# Mutating a minibinder against a rubrerythrin diiron-binding domain

The target is a rubrerythrin diiron-binding domain-containing protein from an unclassified member of the Elusimicrobiota.

Target sequence: MNKADLAQVKEYFKLLSAVETAVGSFYEVCAAYWPEEEVWPALAVEEKRHSETVLAMLACIEAAPENFRLPAPLKGVKALTLFIEGIETNKIKVRSSAYRKLNALAVSADIEKSLIESGYEKLVETADKEYRMALEGILQDNERHEASLSGRLATLKIIK

The site is mostly helical, with hydrophobic side chains and a glycine flanked by charged and polar groups. The binder is an 89-residue minibinder that meets it mainly through its second helix.

Starting binder sequence: SRIERLRSRIEELFPKFEEPGIEDSSDSFILHFALKSKIQSIIDEIVESDDEEDEELDELFERIEEILSRRGSPEELEEDLRELFEEYA

Modelled complex:
């Protein structure tokens, strides 16, 4: 990976870590507002771990850039920035009591679906095992998060 | 009118979210989430002045919320909203 590509990757992964932090913060706000719901505290903890994992993945790249290839320019910096702004807007709506629980669960499911579809696995190409194990962990967690939220939504809609 | 203000404020967002090739990009769903969030905020601001009953505006809000509940690209959301606003033009 050349010097220009590495600089691009560094900026992108730091922002991706900030996305994971913002998601965790949203789940913390939901957990505080609806303490009876057990889904959000666990998700908040895991998203904070994902923020650290993304930085660990970047550290793998920085330690041995020759083992990583950037297959295409990373064009998502504006998109990630807007995503963080959207999360902050939703935190404000929860804090101001503008949301019902079902609204916040739907937003949570949308966040996780958006993370899954963002394609973390497509950012760089590598055979580095530490990087790939970390990536696989995040991908599996995101699938589990979406399933838990969608399942909770389905349960609450049936009761209503 | 509040409908004209709503339309104007929502349509001002669209250029910020237009990206060529988003449909084959991992970013389109992230951008859709961000656009939806900003539109919901605009609706909330207009509802604050809800001292006056307006069946047409209430119907429009309901239809906007239905469009926002869909998953898709920001282009799909923009197209659906533009079509909706044309009905109230």
């Amino acid at each position: 990976m050349n010097k220009a590509d590495l600089a691009q990757v560094k900026e992108y992964f730091k922002l991706l870590s900030a996305v994971e932090t913002a998601v965790g913060s949203f789940y913390e706000v939901c957990a505080a507002y609806w303490p009876e719901e057990e889904v959000w505290p666990a998700l908040a903890v895991e998203e904070k771990r994902h923020s650290e994992t993304v930085l660990a993945m970047l550290a793998c790249i920085e330690a041995a850039p020759e083992n990583f290839r950037l297959p295409a320019p990373l064009k998502g910096v504006k998109a990630l920035t807007l995503f963080i702004e959207g999360i902050e807007t939703n935190k404000i709506k929860v804090r101001s009591s503008a949301y019902r629980k079902l609204n916040a669960l739907a937003v949570s499911a949308d966040i996780e679906k958006s993370l899954i579809e963002s394609g973390y696995e497509k950012l760089v190409e590598t055979a580095d095992k530490e990087y790939r194990m970390a990536l696989e962990g995040i991908l599996q967690d995101n699938e589990r998060h979406e399933a838990s939220l969608s399942g909770r939504l389905a349960t609450l809609k049936i009761i209503k | 009118s509040r409908i004209e203000r709503l339309r104007s404020r929502i349509e001002e967002l669209f250029p910020k979210f237009e990206e060529p090739g988003i449909e084959d990009s991992s970013d389109s769903f992230i951008l859709h989430f961000a656009l939806k969030s900003k539109i919901q905020s605009i609706i909330d601001e207009i509802v604050e002045s809800d001292d006056e009953e307006d069946e047409e505006l209430d119907e429009l809000f309901e239809r906007i919320e239905e469009i926002l509940s869909r998953r898709g690209s920001p282009e799909e959301l923009e197209e659906d909203l533009r079509e909706l606003f044309e009905e109230y033009a």

Nothing here is measured: all structures and all effects on binding are predicted.

At the start, binder I30, L31, F33 and A34 cover a target patch that includes A79, L82, F83, G86 and I87. Binder K36, K38, D44 and R71 form salt bridges with target D110, E85, K93 and E117, respectively. Each variant is built on the best design so far, called the reference, and compared with it. All mutations are in the binder.

## 1. L31→I + F33→W

The first variant is L31→I + F33→W, and predicted binding worsens sharply. In the reference, these helix 2 residues both make nonpolar contacts: L31 with target A79 and L82, and F33 with target F83, G86, I87, V107, D110 and I111. The variant cannot be placed reliably on the target. Tryptophan may be too bulky, or the branching of isoleucine near the backbone may fit poorly, but the pair does not separate these effects. The starting design remains the reference.

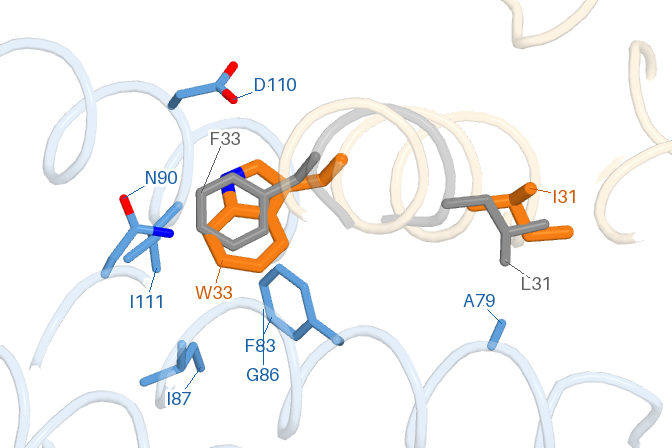
L31→I + F33→W near target A79, F83, G86 and I87, with old side chains gray, new ones orange and target residues blue. These views use one predicted model apiece and draw its polar contacts as dashes; the text follows the consensus of the predictions, so the two can differ.

## 2. P20→Y + D27→S

Our calculations indicate that P20→Y + D27→S favors complex formation. P20, in helix 1, has no consistent contact, whereas tyrosine lies against target K78 and L82. In the following loop, D27 rests on target A79, and serine only grazes G76 and A79. Binder D24 gains contact with target K75 and a hydrogen bond to the G76 backbone, although binder R71 now sits near the like-charged target K113.

An aromatic ring suits both leucine and the aliphatic stem of lysine, so Y20 plausibly extends the interface, though either mutation could supply the gain. Both enter the reference.

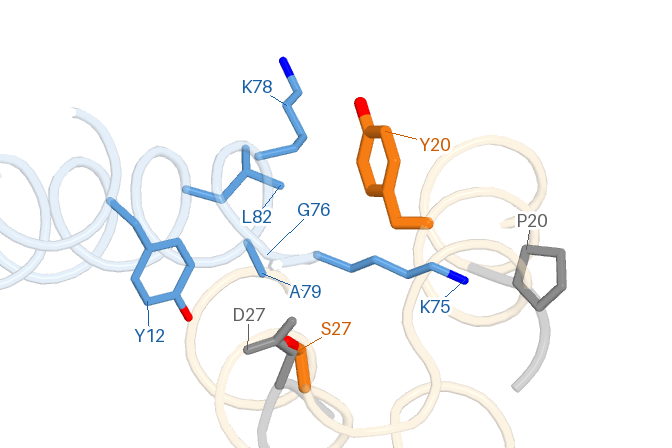
P20→Y + D27→S beside target K75, G76, K78, A79 and L82.

## 3. F17→H + I30→T

F17→H + I30→T makes predicted binding much weaker. F17, in helix 1, touches target L82, and histidine loses that contact. I30 covers target A79, F83 and S118, while threonine reaches L80 and F83. Binder S26 gains contact with target S118, but binder L31 leaves A79 and the D24 hydrogen bond disappears. Both mutations put smaller, more polar groups by a hydrophobic surface, a likely cost that cannot be divided between them. Neither is kept.

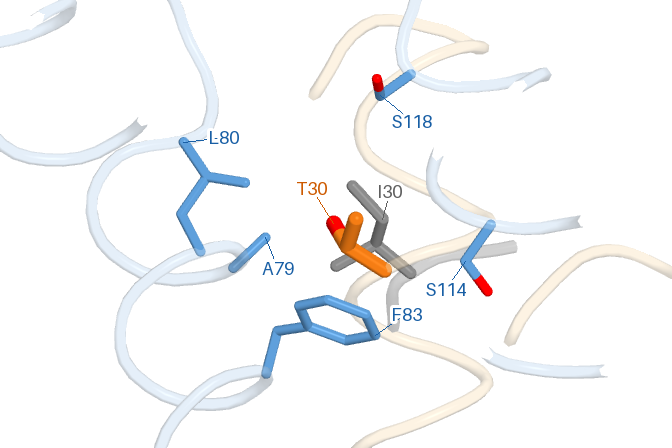
The I30→T mutation with target A79, L80, F83, S114 and S118.

## 4. F33→L

The modelled grip of the F33→L variant loosens greatly. No dependable complex emerges to replace the one in which F33 spans target F83, I87, V107 and I111. Because this mutation stands alone, it shows that hydrophobicity is not sufficient here. Leucine probably lacks the reach and flat face needed to fill the space between these target helices. F33 stays.

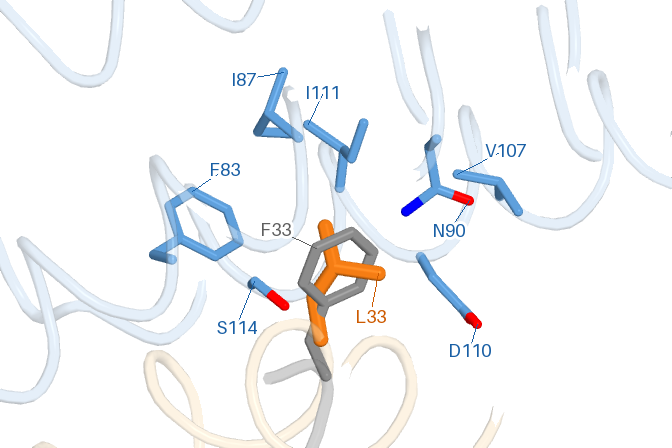
F33→L among target F83, I87, V107, D110 and I111.

## 5. L31→Y

Scoring L31→Y suggests far poorer binding. In the current reference, L31 touches target A79, and tyrosine keeps that contact while adding L82. The contacts therefore do not explain the loss. A larger, hydroxyl-bearing ring may be awkward to accommodate here, even though it touches more of the target. The reference keeps L31.

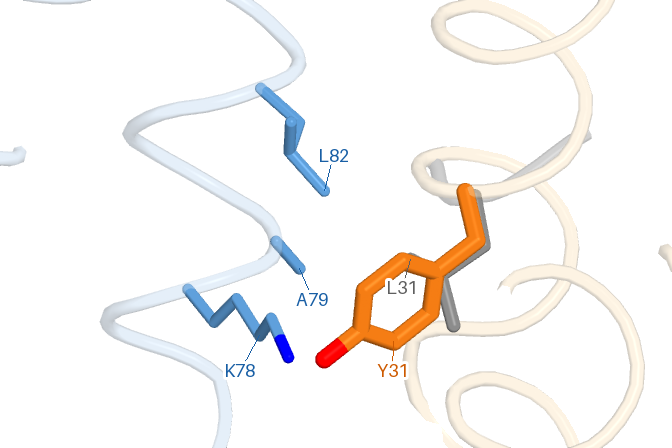
L31→Y next to target K78, A79 and L82.

## 6. A34→G + S37→E

The A34→G + S37→E variant is predicted to be much less able to bind. In the reference, A34 sits against target L82, and S37 lies over target G86 and hydrogen-bonds to N90. The variant's position on the target is too uncertain to assign contacts. Glycine removes a methyl group and tends to destabilize helices, while glutamate brings length and charge to a close approach between the chains. Either could be responsible, and both are dropped.

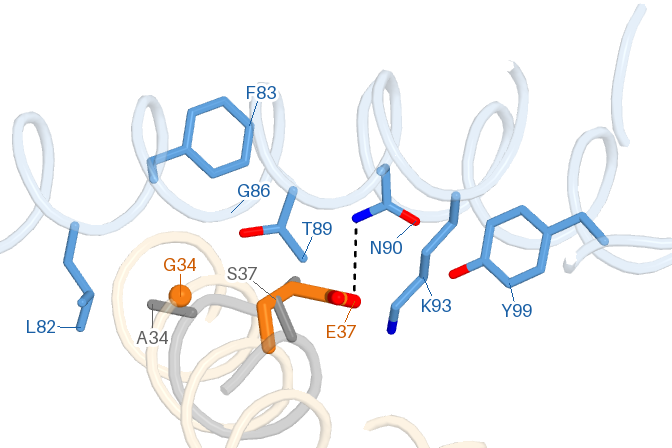
A34→G + S37→E facing target L82, G86, T89 and N90.

## 7. F17→W + K36→R

Next comes F17→W + K36→R, for which computed binding worsens severely. The reference has F17 against target L82 and K36, in helix 2, paired with target D110. The variant yields no trustworthy arrangement of the two chains. Arginine preserves the positive charge and could in principle keep the salt bridge, while tryptophan enlarges the ring. This pair alone cannot say which is at fault, and the reference stands.

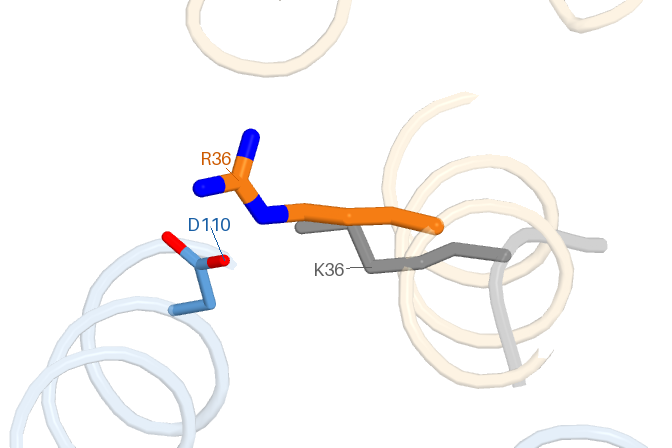
The K36→R mutation beside target D110.

## 8. F17→W + A34→F

The calculations indicate that F17→W + A34→F strongly disfavors complex formation. W17 fails to hold the contact F17 makes with target L82. F34 retains the L82 contact of alanine and adds target E85, but binder D24 loses its contacts with target K75 and G76, and binder L31 comes away from A79. Extra bulk around L82 may displace this end of the binder. F17→W has now appeared in two poor variants, which casts suspicion on it without isolating it. Neither mutation is retained.

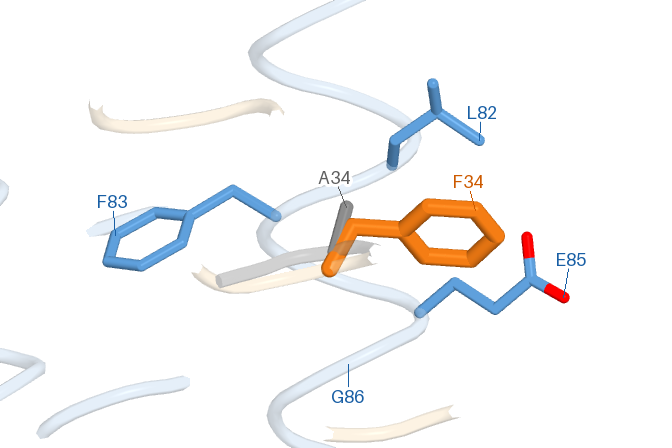
The A34→F mutation with target L82, F83, E85 and G86.

## 9. F17→V + A34→M

F17→V + A34→M is expected to make binding far weaker. Both original residues touch target L82, and with one shrunk and the other lengthened, no credible binding mode is found. Keeping both hydrophobic is not enough, which suggests that shape matters around L82, although the individual effects remain unresolved. F17 and A34 stay.

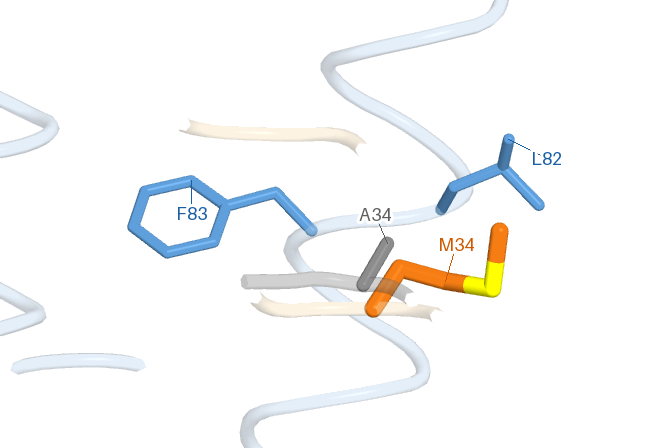
The A34→M mutation near target L82 and F83.

## 10. F33→K

The predicted hold of the F33→K variant loosens drastically. Lysine might seem a partner for target D110, which F33 touches, but the variant finds no well-defined placement. Most of the ring's neighbors are nonpolar, and burying a charge among them is probably costly. Together with F33→L, this points to a need for both the shape and the nonpolar character of phenylalanine. The reference is unchanged.

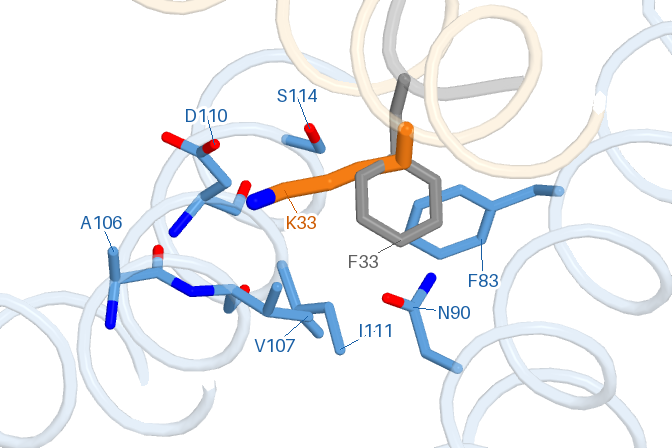
F33→K, laid onto the earlier design's pose, with target F83, V107, D110 and I111.

## 11. S69→L

Scoring S69→L suggests better binding. S69, in helix 3, makes no lasting contact, while leucine just brushes target N103 and A106. Elsewhere, binder Q40 and D44 settle against target K93, and binder D24 loses contact with K75. The gain belongs to this mutation, but so light a touch hardly explains it. Leucine may cover a little nonpolar surface, or steady its helix and subtly shift the binder. This variant becomes the reference.

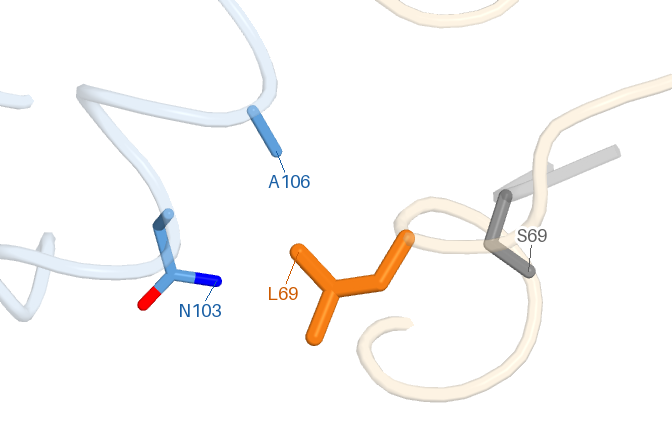
S69→L alongside target N103 and A106.

## 12. F29→S + D44→L

The F29→S + D44→L variant is predicted to leave the binder better able to bind. In helix 2, F29 lies against target K113 and E117, with backbone hydrogen bonds to S114 and E117. Serine keeps the backbone bond to S114, touches both S114 and E117, and hydrogen-bonds to E117. At the other end of the helix, D44 gives up its salt bridge with target K93, and leucine rests against I92 and K93.

Binder D24 gains contact with target K75 and G76, and binder Q40 hydrogen-bonds to target Y99, while binder S28 and I30 lose backbone bonds to E117. Serine plausibly suits its polar surroundings, and leucine suits isoleucine and a lysine stem. Neither can be credited alone, and both are carried forward.

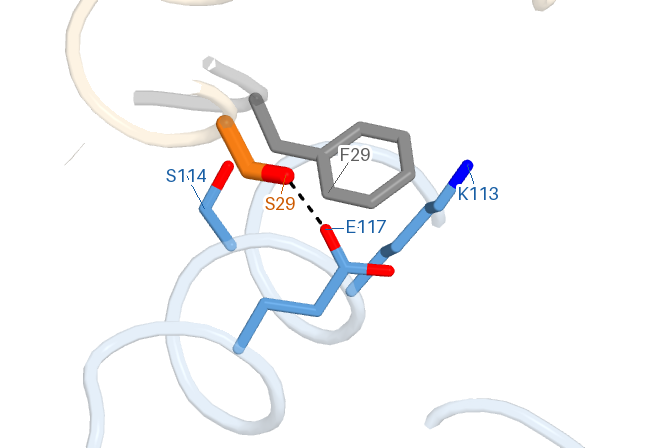
The F29→S mutation with target K113, S114 and E117.

## 13. I30→L

Here the mutation is I30→L, and predicted binding holds about level. Leucine keeps the contacts with target A79, L80 and F83 but not S114, and binder D24 loses some contact with target G76. The patch appears to accept either aliphatic shape, consistent with the idea that threonine was too small or polar. With no clear gain, I30 stays.

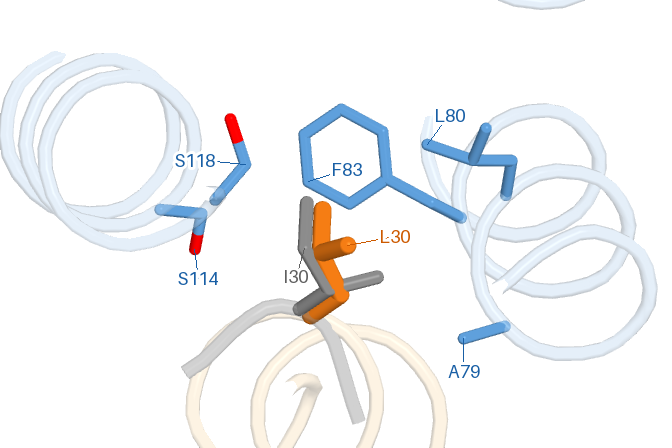
I30→L against target A79, L80, F83 and S114.

## 14. S37→T

Our calculations indicate that S37→T heavily disfavors complex formation. Threonine still lies over target G86 and also touches T89, but the hydrogen bond to N90 is gone. Binder Q40 loses a hydrogen bond to target K93 and its packing against Y99, and binder D24 loosens from G76. A new salt bridge between binder R71 and target E117 does not compensate. The added methyl probably crowds a tight spot and misaligns the hydroxyl, and crowding would also fit the earlier glutamate variant. S37 is retained.

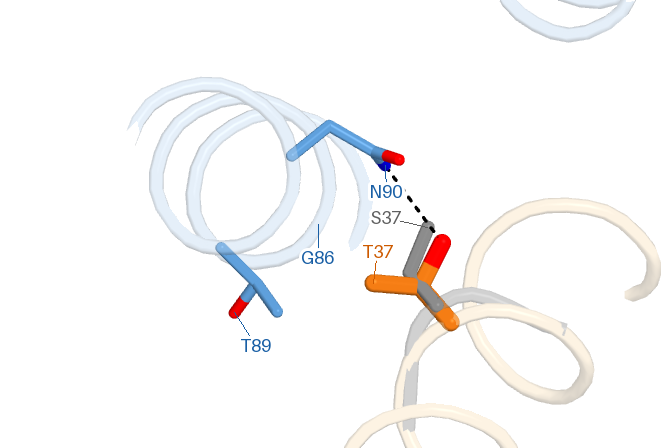
S37→T facing target G86, T89 and N90.

## 15. L31→Y + E65→K

L31→Y + E65→K makes modelled binding much weaker. In the reference, L31 touches target A79, and E65, in helix 3, forms a salt bridge with target K93. The variant has no reliable bound structure. Reversing the charge could repel K93, but L31→Y already fared badly alone, so the cost of E65→K is unknown. Neither is kept.

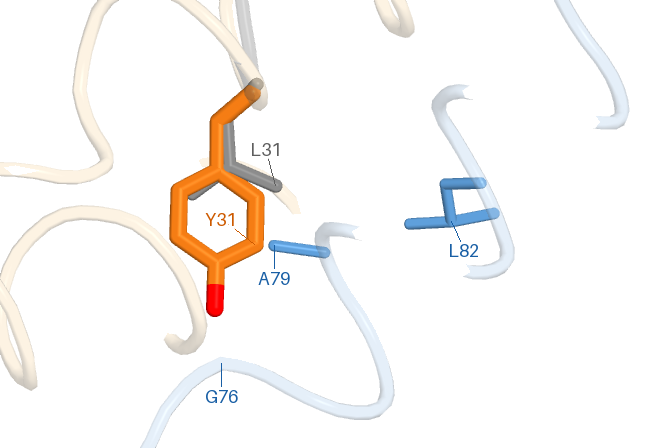
The L31→Y mutation near target G76, A79 and L82.

## The final design and what the target wants

The best design is variant 12, carrying P20→Y + D27→S + F29→S + D44→L + S69→L. Its predicted binding is far better than that of the start, and its interface is modelled with confidence.

Final binder sequence: SRIERLRSRIEELFPKFEEYGIEDSSSSSILHFALKSKIQSIILEIVESDDEEDEELDELFERIEEILLRRGSPEELEEDLRELFEEYA

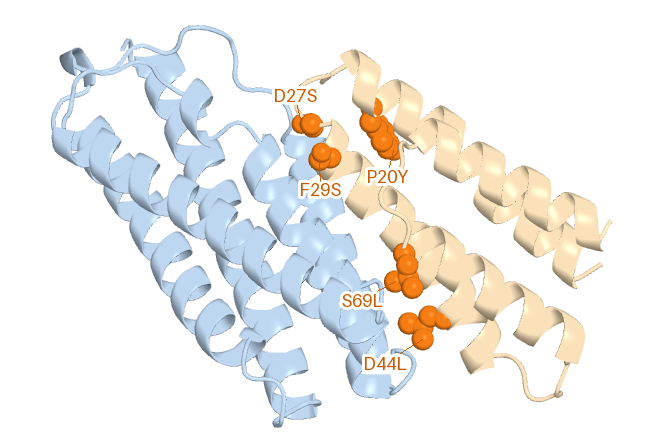
The whole final complex, with the target pale blue, the binder pale orange and the side chains that differ from the start as orange spheres.

The predictions favor preserving the center of binder helix 2. They call for phenylalanine at 33 among target F83, I87, V107 and I111, and a small serine at 37 against target G86 and N90. Position 30 takes isoleucine or leucine, and L31 is best left against target A79. Binder F17 and A34 appear well matched to target L82, though they were only changed in pairs. Around this core, the final model bridges binder K36, K38 and E65 to target D110, E85 and K93, respectively, and binder R71 to D110 and E146.

The predicted gains come at the margins: Y20 by target K78 and L82 together with S27, S29 by target E117 together with L44 by I92 and K93, and L69 near target A106. The clearest things to avoid are leucine or lysine at 33, tyrosine at 31 and even one extra methyl at 37.